A binder for this RanBP2-type domain-containing protein from Pseudoalteromonas faced a mixed surface: aliphatic side chains on helices, aromatic rings on loops, and acidic groups nearby. The chemical problem was to cover the greasy parts while leaving polar groups with partners or access to water.

Target sequence: MTLVYTHENLTLVMNMEAALQSAGIKTYIKNQFSAGGRGEIPCFETWPELWVTSEFQLEQAKEIVANIMSQEQQPDWHCKNCDEQNGAAFDFCWQCDAAKPS

The starting minibinder, of 80 residues: QSPFDKVGGRPMLSNYFFFLIKKKEKGKLSERLIERVEELALAEAERAAREVGVSVEEAKREVKEMAEINKNLARRLLNQ

The two are predicted to dock like this:
């Protein structure tokens, strides 16, 4: 088993797991209950971890994670019609459907 | 390589989900936004499928399956 992704926000780890599983990659999340189980003790030492169980799928998994993270780096844009913030990947404003400025 | 892969469904849906997380952090996540982002994903799947010459129906079906997972994750955050 090899670690391929970790984040303090479990929901981001679960989203990345869904991305890998959509490619048929076998995954395991370690520490997914650590925040809920600590009670009185801060859980800053144990982030949820996404692991790939098959060595044969590891390179494909790494490529998927890298591609997603590289596209996440693209800047948001603001709609000129309604001033709403939009993700870089949206070609149209989510609120008013105005096209993304070139 | 599946229609989902050919339309870039995996990176698209993950990046759309990152946008929902950013909206949550600003206190602006809503059910309306979650539904609109799925609509944008399905529309993009159709446009991309036509461009690359793969089944529109299969691309949209596969995108919708993963989008449902992402909607459930976003709804959990909305209820926090």
């Amino acid at each position: 088993m090899t670690l391929v992704y970790t984040h303090e926000n479990l929901t981001l780890v679960m989203n990345m797991e869904a991305a890998l599983q959509s490619a048929g990659i076998k995954t395991y999340i370690k520490n997914q209950f650590s925040a809920g189980g600590r009670g009185e003790i801060p859980c800053f030492e144990t982030w949820p971890e996404l692991w790939v169980t098959s060595e044969f799928q590891l390179e494909q998994a790494k490529e998927i994670v890298a591609n997603i993270m590289s596209q996440e780096q693209q800047p948001d844009w603001h709609c000129k019609n309604c001033d709403e913030q939009n993700g870089a990947a949206f070609d149209f404003c989510w609120q008013c459907d105005a096209a993304k400025p070139s | 390589q599946s229609p989902f892969d050919k339309v870039g469904g995996r990176p698209m849906l993950s990046n759309y989900f990152f946008f929902l997380i950013k909206k949550k952090e600003k206190g602006k996540l809503s059910e309306r936004l979650i539904e609109r982002v799925e609509e944008l994903a399905l529309a993009e799947a159709e446009r991309a499928a036509r461009e690359v010459g793969v089944s529109v129906e299969e691309a949209k079906r596969e995108v919708k399956e993963m989008a449902e997972i992402n909607k459930n994750l976003a709804r959990r955050l909305l209820n926090q």

All structures and binding outcomes here were predicted by computer, and none was measured. Each design was made from, and compared with, the best one so far, called the reference.

## Design 1: Leu33Phe

Binder Leu33, on helix 3, rested against target Trp94. On this prediction, Leu33Phe would make binding much weaker. The variant could not be placed reliably on the target; perhaps the rigid ring did not fit where leucine had.

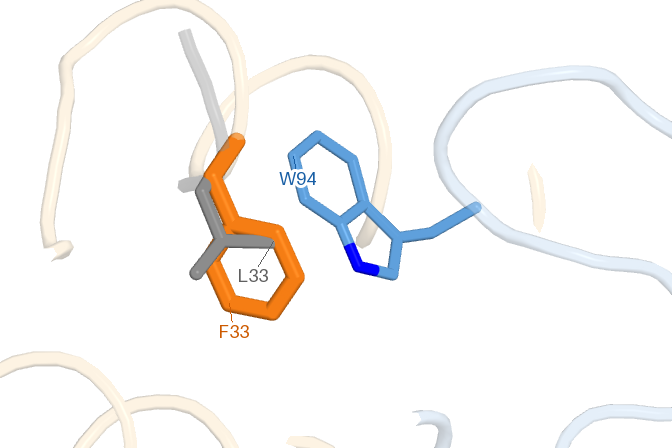
Leu33Phe beside target Trp94, with the old side chain gray, the new one orange and the target's residues blue. Only one of the repeated predictions is pictured each time, with dashes for its possible hydrogen bonds; the text follows the consensus of the predictions, so the two can differ.

## Design 2: Arg10Lys+Asn15Ala

On binder helix 2, Arg10 hydrogen-bonded to target Ala19 and Ser22 and touched Ala23 and Ile64, while binder Asn15 met target Gln71 and the Glu72 backbone. In the Arg10Lys+Asn15Ala variant, the predicted interaction was greatly weakened. Lysine kept only target Ala23, and alanine grazed target Ala89. Lost hydrogen bonds were a likely cause, though neither edit was isolated.

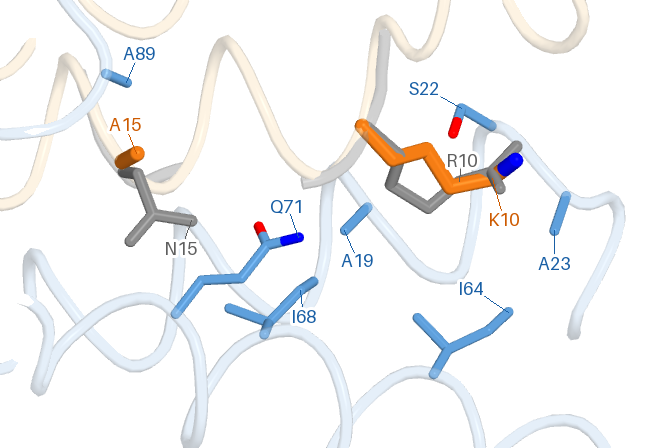
Arg10Lys+Asn15Ala with target Ala19, Ser22, Ala23, Gln71 and Ala89.

## Design 3: Arg10Gln+Phe19Lys

Binder Arg10 changed again, alongside Phe19, which nestled among target Gln85, Asn86, Gly87, Phe90 and Trp94. In the model, Arg10Gln+Phe19Lys seemed highly unfavorable to binding. No dependable complex emerged. Glutamine's shorter reach or a charge in the aromatic site could have been responsible.

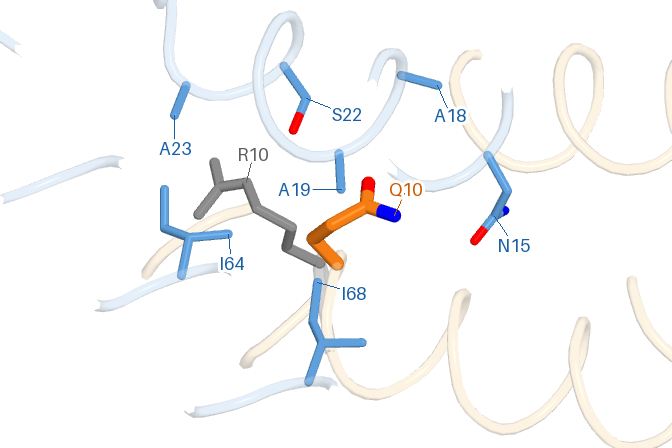
Arg10Gln, overlaid on the reference pose, near target Ala19, Ser22 and Ile64.

## Design 4: Lys22Tyr

Binder Lys22, on helix 2, formed a salt bridge with target Asp76. Relative to the reference, Lys22Tyr made the computed interaction far weaker. The binding geometry was uncertain, but this version of the binder may have depended on that charge pair.

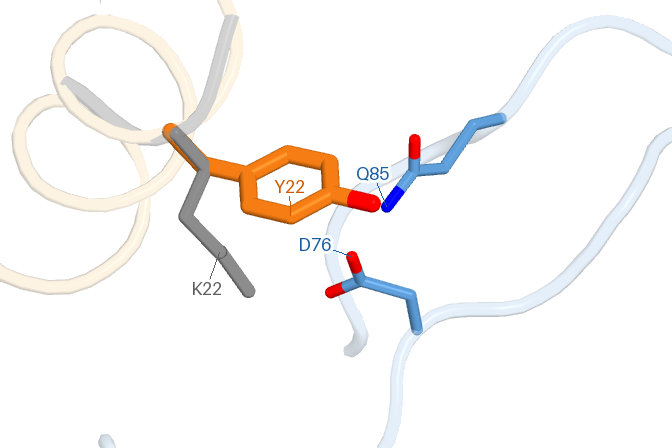
Lys22Tyr, overlaid on the reference pose, near target Asp76 and Gln85.

## Design 5: Leu73Ile

On helix 4, binder Leu73 lay against target Thr11, Met14 and Asn15. In the Leu73Ile variant, predicted binding was much weaker than in the reference. Isoleucine only brushed Thr11, and binder Arg10 and Asn15 also lost contacts. Branching closer to the backbone may have changed how the binder sat.

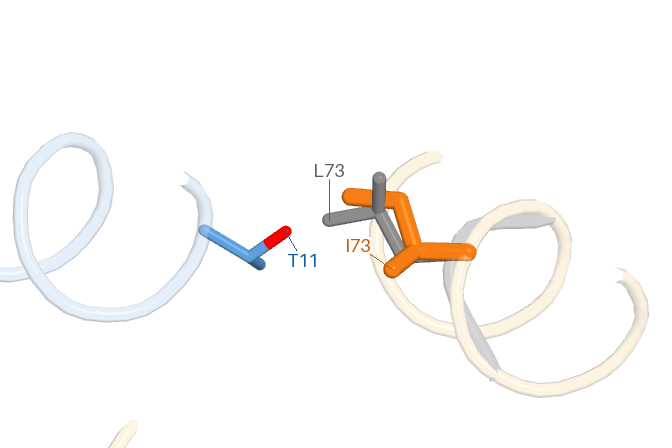
Leu73Ile near target Thr11, with the earlier binder overlaid on the new pose.

## Design 6: Lys23Glu+Leu40Phe

Binder Lys23 paired with target Glu84, and binder Leu40 touched target Phe90 and Trp94. Lys23Glu+Leu40Phe probably made little difference to predicted binding, and was not kept. Glu23 now faced a like charge, but Phe40 added target Phe92 and binder Lys28 took over the salt bridge. Gains and losses may have cancelled.

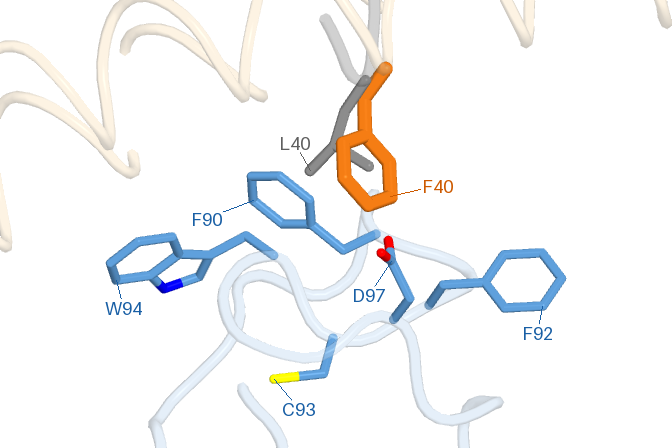
Leu40Phe among target Phe90, Phe92 and Trp94.

## Design 7: Ser14Ala+Lys23Met

Both edits fell on binder helix 2, where Ser14 touched target Ile68 and Lys23 bridged to target Glu84. On this prediction, Ser14Ala+Lys23Met would make binding stronger, and it became the reference. Ala14 kept Ile68 and made a backbone hydrogen bond to target Asn15, while Met23 met target Gln85. Alanine favors helices and suits a greasy neighbor, which may have helped, but the credit belonged to the pair.

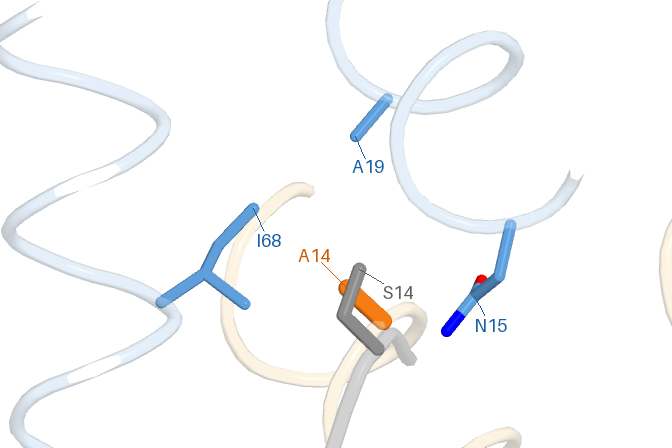
Ser14Ala with target Asn15, Ala19 and Ile68.

## Design 8: Arg10Ala+Phe19Arg

Binder Arg10 held the target helix around Ala19, and binder Phe19 the loop around Phe90. In the Arg10Ala+Phe19Arg variant, the modelled interaction was severely weakened. No reliable arrangement was found. As in design 3, disturbing both ends of the interface obscured which edit mattered more.

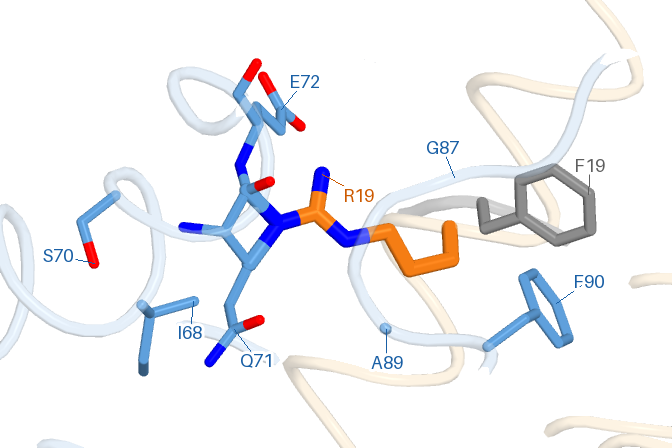
Phe19Arg with target Glu72, Gly87, Ala89 and Phe90.

## Design 9: Arg10Leu

This time binder Arg10, the hydrogen-bond partner of target Ala19 and Ser22, changed alone. Placed in the reference, Arg10Leu seemed very unfavorable to predicted binding. Leucine still touched target Ala19 and Ile64 but made no hydrogen bonds, suggesting that greasy contact could not replace arginine's polar tip.

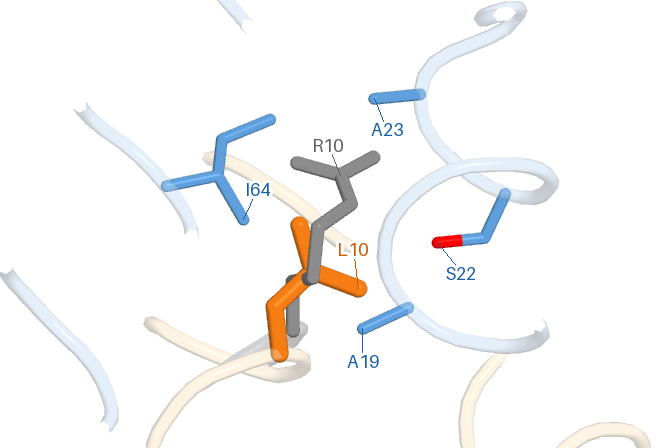
Arg10Leu with target Ala19, Ser22, Ala23 and Ile64.

## Design 10: Lys22Arg+Arg36Phe

Binder Lys22 paired with target Asp76; binder Arg36 paired with target Asp97, lay against Trp94 and hydrogen-bonded to its backbone. Relative to the reference, Lys22Arg+Arg36Phe made the predicted interaction far weaker. The new contacts could not be trusted. Since position 22 kept its charge, losing Arg36 was the likelier cause, though unproven.

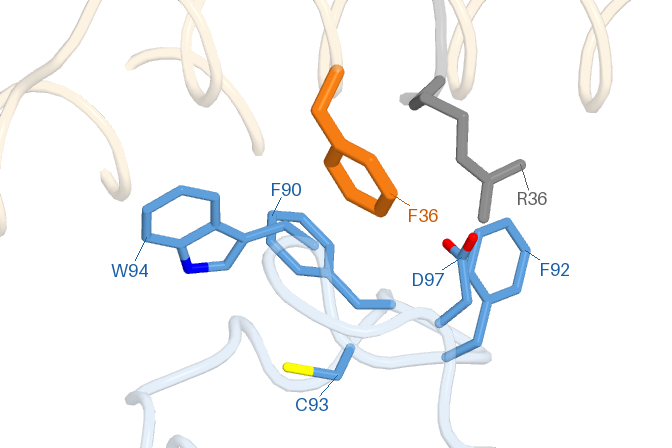
Arg36Phe with target Cys93, Trp94 and Asp97.

## Design 11: Lys22Tyr

Tyrosine again replaced binder Lys22, the partner of target Asp76, now in a binder carrying Ala14 and Met23. In this Lys22Tyr variant, computed binding was about as strong as in the reference, which stayed unchanged. Tyrosine touched target Leu12 and hydrogen-bonded to Glu72, plausibly offsetting the lost salt bridge. The contrast with design 4 suggested that an edit's effect depended on the surrounding sequence.

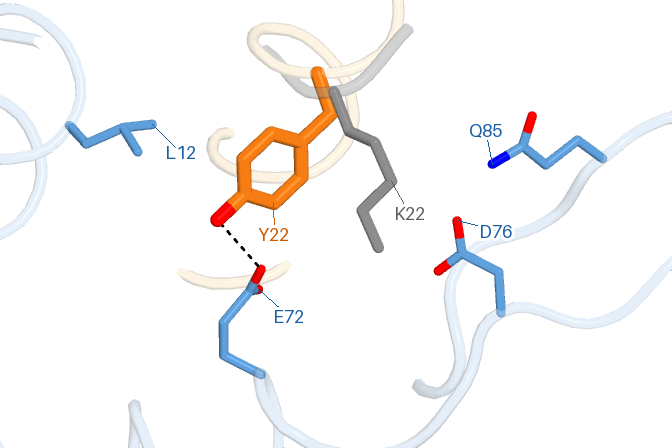
Lys22Tyr with target Leu12, Glu72 and Asp76.

## Design 12: Phe18Met+Lys22Met

Binder Phe18 sat among target Leu12, Asn15, Met16, Ile68 and Glu72, a helical turn from binder Lys22 and its salt bridge. Phe18Met+Lys22Met probably impaired binding, and the predicted loss was large. No convincing complex formed. Flexible methionine may have filled the ring's space poorly, although the lost charge could also have contributed.

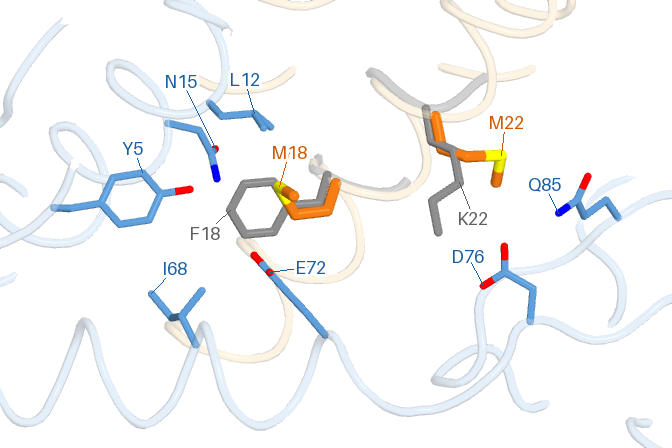
Phe18Met+Lys22Met with target Leu12, Ile68, Glu72 and Asp76.

## Design 13: Phe19His+Leu33Tyr

Binder Phe19 and Leu33 both touched target Trp94. On this prediction, Phe19His+Leu33Tyr would make binding much weaker. Histidine gained a hydrogen bond to the target Gly87 backbone but lost Trp94, which Tyr33 still touched. Poorer cover of the tryptophan or, echoing design 1, a ring at position 33 could have explained the loss.

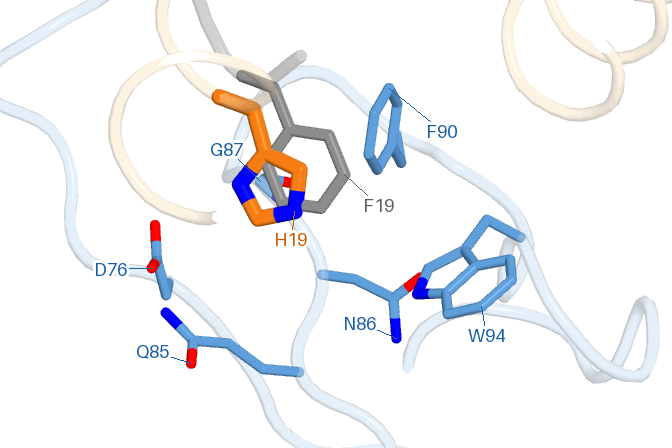
Phe19His with target Gly87, Phe90 and Trp94.

## Design 14: Ile21Glu

Binder Ile21, on helix 2, contacted target Thr11 and Leu12. In the Ile21Glu variant, the predicted interaction was strengthened, and the edit was carried forward. Glutamate kept Leu12 and took over from binder Glu25 in hydrogen-bonding to target Asn9. It apparently suited a boundary where its carbon stem could meet leucine and its tip an amide.

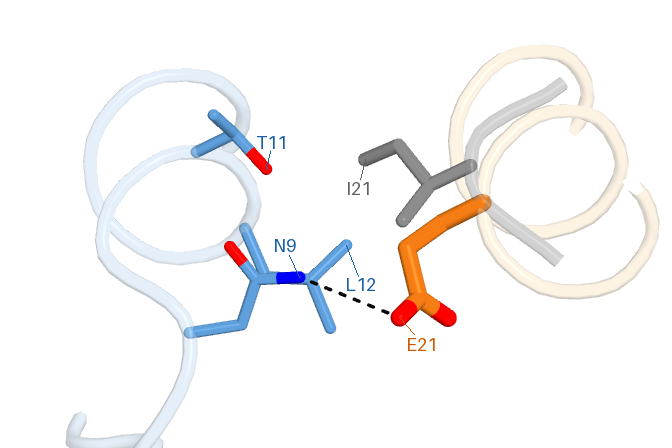
Ile21Glu with target Asn9, Thr11 and Leu12.

## Design 15: Lys24Tyr+Glu44Ser

Binder Lys24 had no lasting target contact, while Glu44, on binder helix 3, sat near target Asp91. Added to the reference, Lys24Tyr+Glu44Ser seemed favorable to modelled binding, and both edits were kept. Tyr24 also lacked a steady partner, and Ser44 only skimmed Asp91. Relief of charge repulsion was a plausible reason, but neither edit was tested alone.

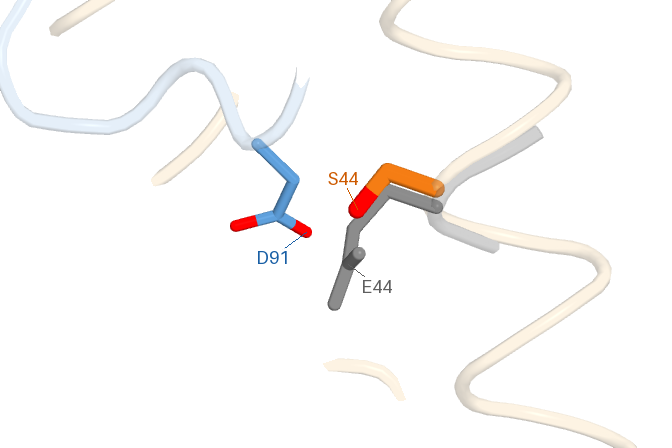
Glu44Ser beside target Asp91.

## Design 16: Leu73Arg

Binder Leu73 now rested on target Met14 and Asn15. Relative to the reference, Leu73Arg made the computed interaction far weaker. Arginine hydrogen-bonded to the Met14 backbone, but binder Asn15 lost its bonds to target Ile68 and Glu72. As with isoleucine, replacing this leucine appeared to unsettle distant contacts.

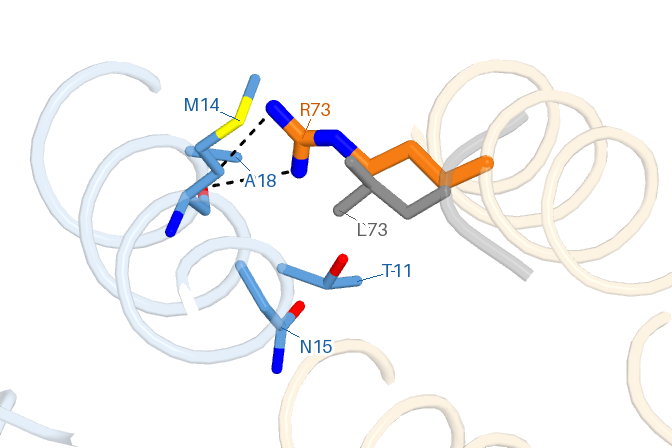
Leu73Arg with target Thr11, Met14, Asn15 and Ala18.

## Design 17: Leu77Thr

Near the end of helix 4, binder Leu77 covered target Thr11. In the Leu77Thr variant, expected binding was much weaker than in the reference. Threonine scarcely reached Thr11, and despite some new contacts elsewhere, binder Arg10 lost target Ala19. The shorter side chain may have let the binder shift.

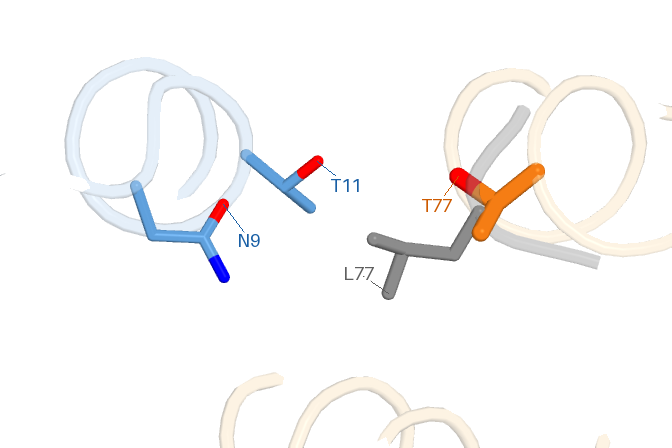
Leu77Thr with target Asn9 and Thr11.

## Design 18: Asn15Ala+Phe19Lys

Binder Asn15 hydrogen-bonded to the backbone of target Ile68 and Glu72, and binder Phe19 lay against the aromatic loop. Asn15Ala+Phe19Lys probably impaired binding, by a wide predicted margin. Alanine lost those bonds, while lysine gained a salt bridge to target Asp76 but left Gln85, Asn86 and Trp94. The new charge pair apparently could not repay the combined losses.

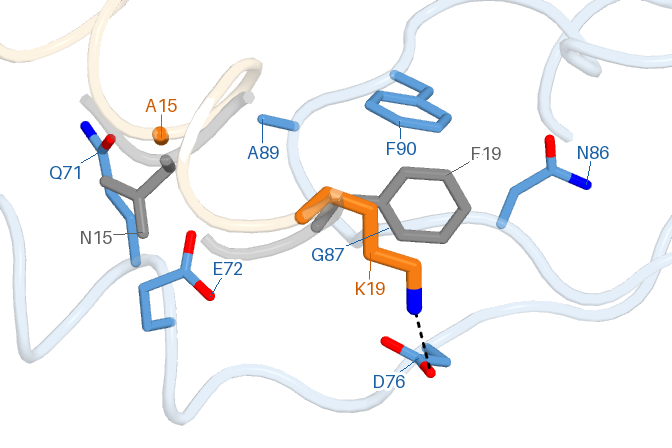
Asn15Ala+Phe19Lys with target Gln71, Glu72, Asp76 and Phe90.

## The resulting binder

The best design was design 15, carrying Ser14Ala+Ile21Glu+Lys23Met+Lys24Tyr+Glu44Ser. It was predicted to bind far better than the start, with a confidently modelled interface.

Its sequence: QSPFDKVGGRPMLANYFFFLEKMYEKGKLSERLIERVEELALASAERAAREVGVSVEEAKREVKEMAEINKNLARRLLNQ

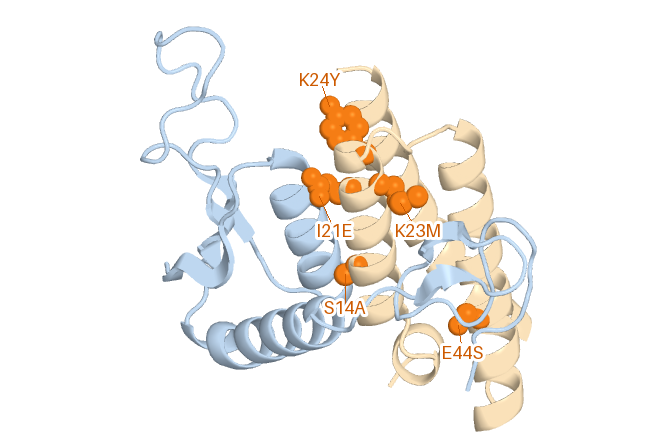
The final complex, with the target pale blue, the binder pale orange and the changed side chains as orange spheres.

The predictions favored a hydrophobic center on the binder: Phe17 and Phe18 against the target helices, and Tyr16, Phe19, Leu33 and Leu40 against the target loop bearing Phe90 and Trp94. Leucine was preferred over every replacement tried at binder positions 33, 73 and 77. The case for phenylalanine at 18 and 19 rested on contacts and paired edits, and positions 16 and 17 were never varied.

Around that center, they favored polar binder side chains with matching partners: Arg10 for the target backbone at Ala19 and Ser22, Glu21 for target Asn9 and, on paired evidence, binder Asn15 and Arg36. Position 22 accepted lysine or, in one background, tyrosine. Alanine at 14 with methionine at 23 was favored as a pair, as was a neutral serine at 44, near target Asp91, with tyrosine at 24.

The changes to avoid, on these predictions, were replacing binder Arg10, putting a ring at 33, reshaping the leucines at 73 and 77, and probably trading aromatic contact at 19 for a hydrogen bond or a charge.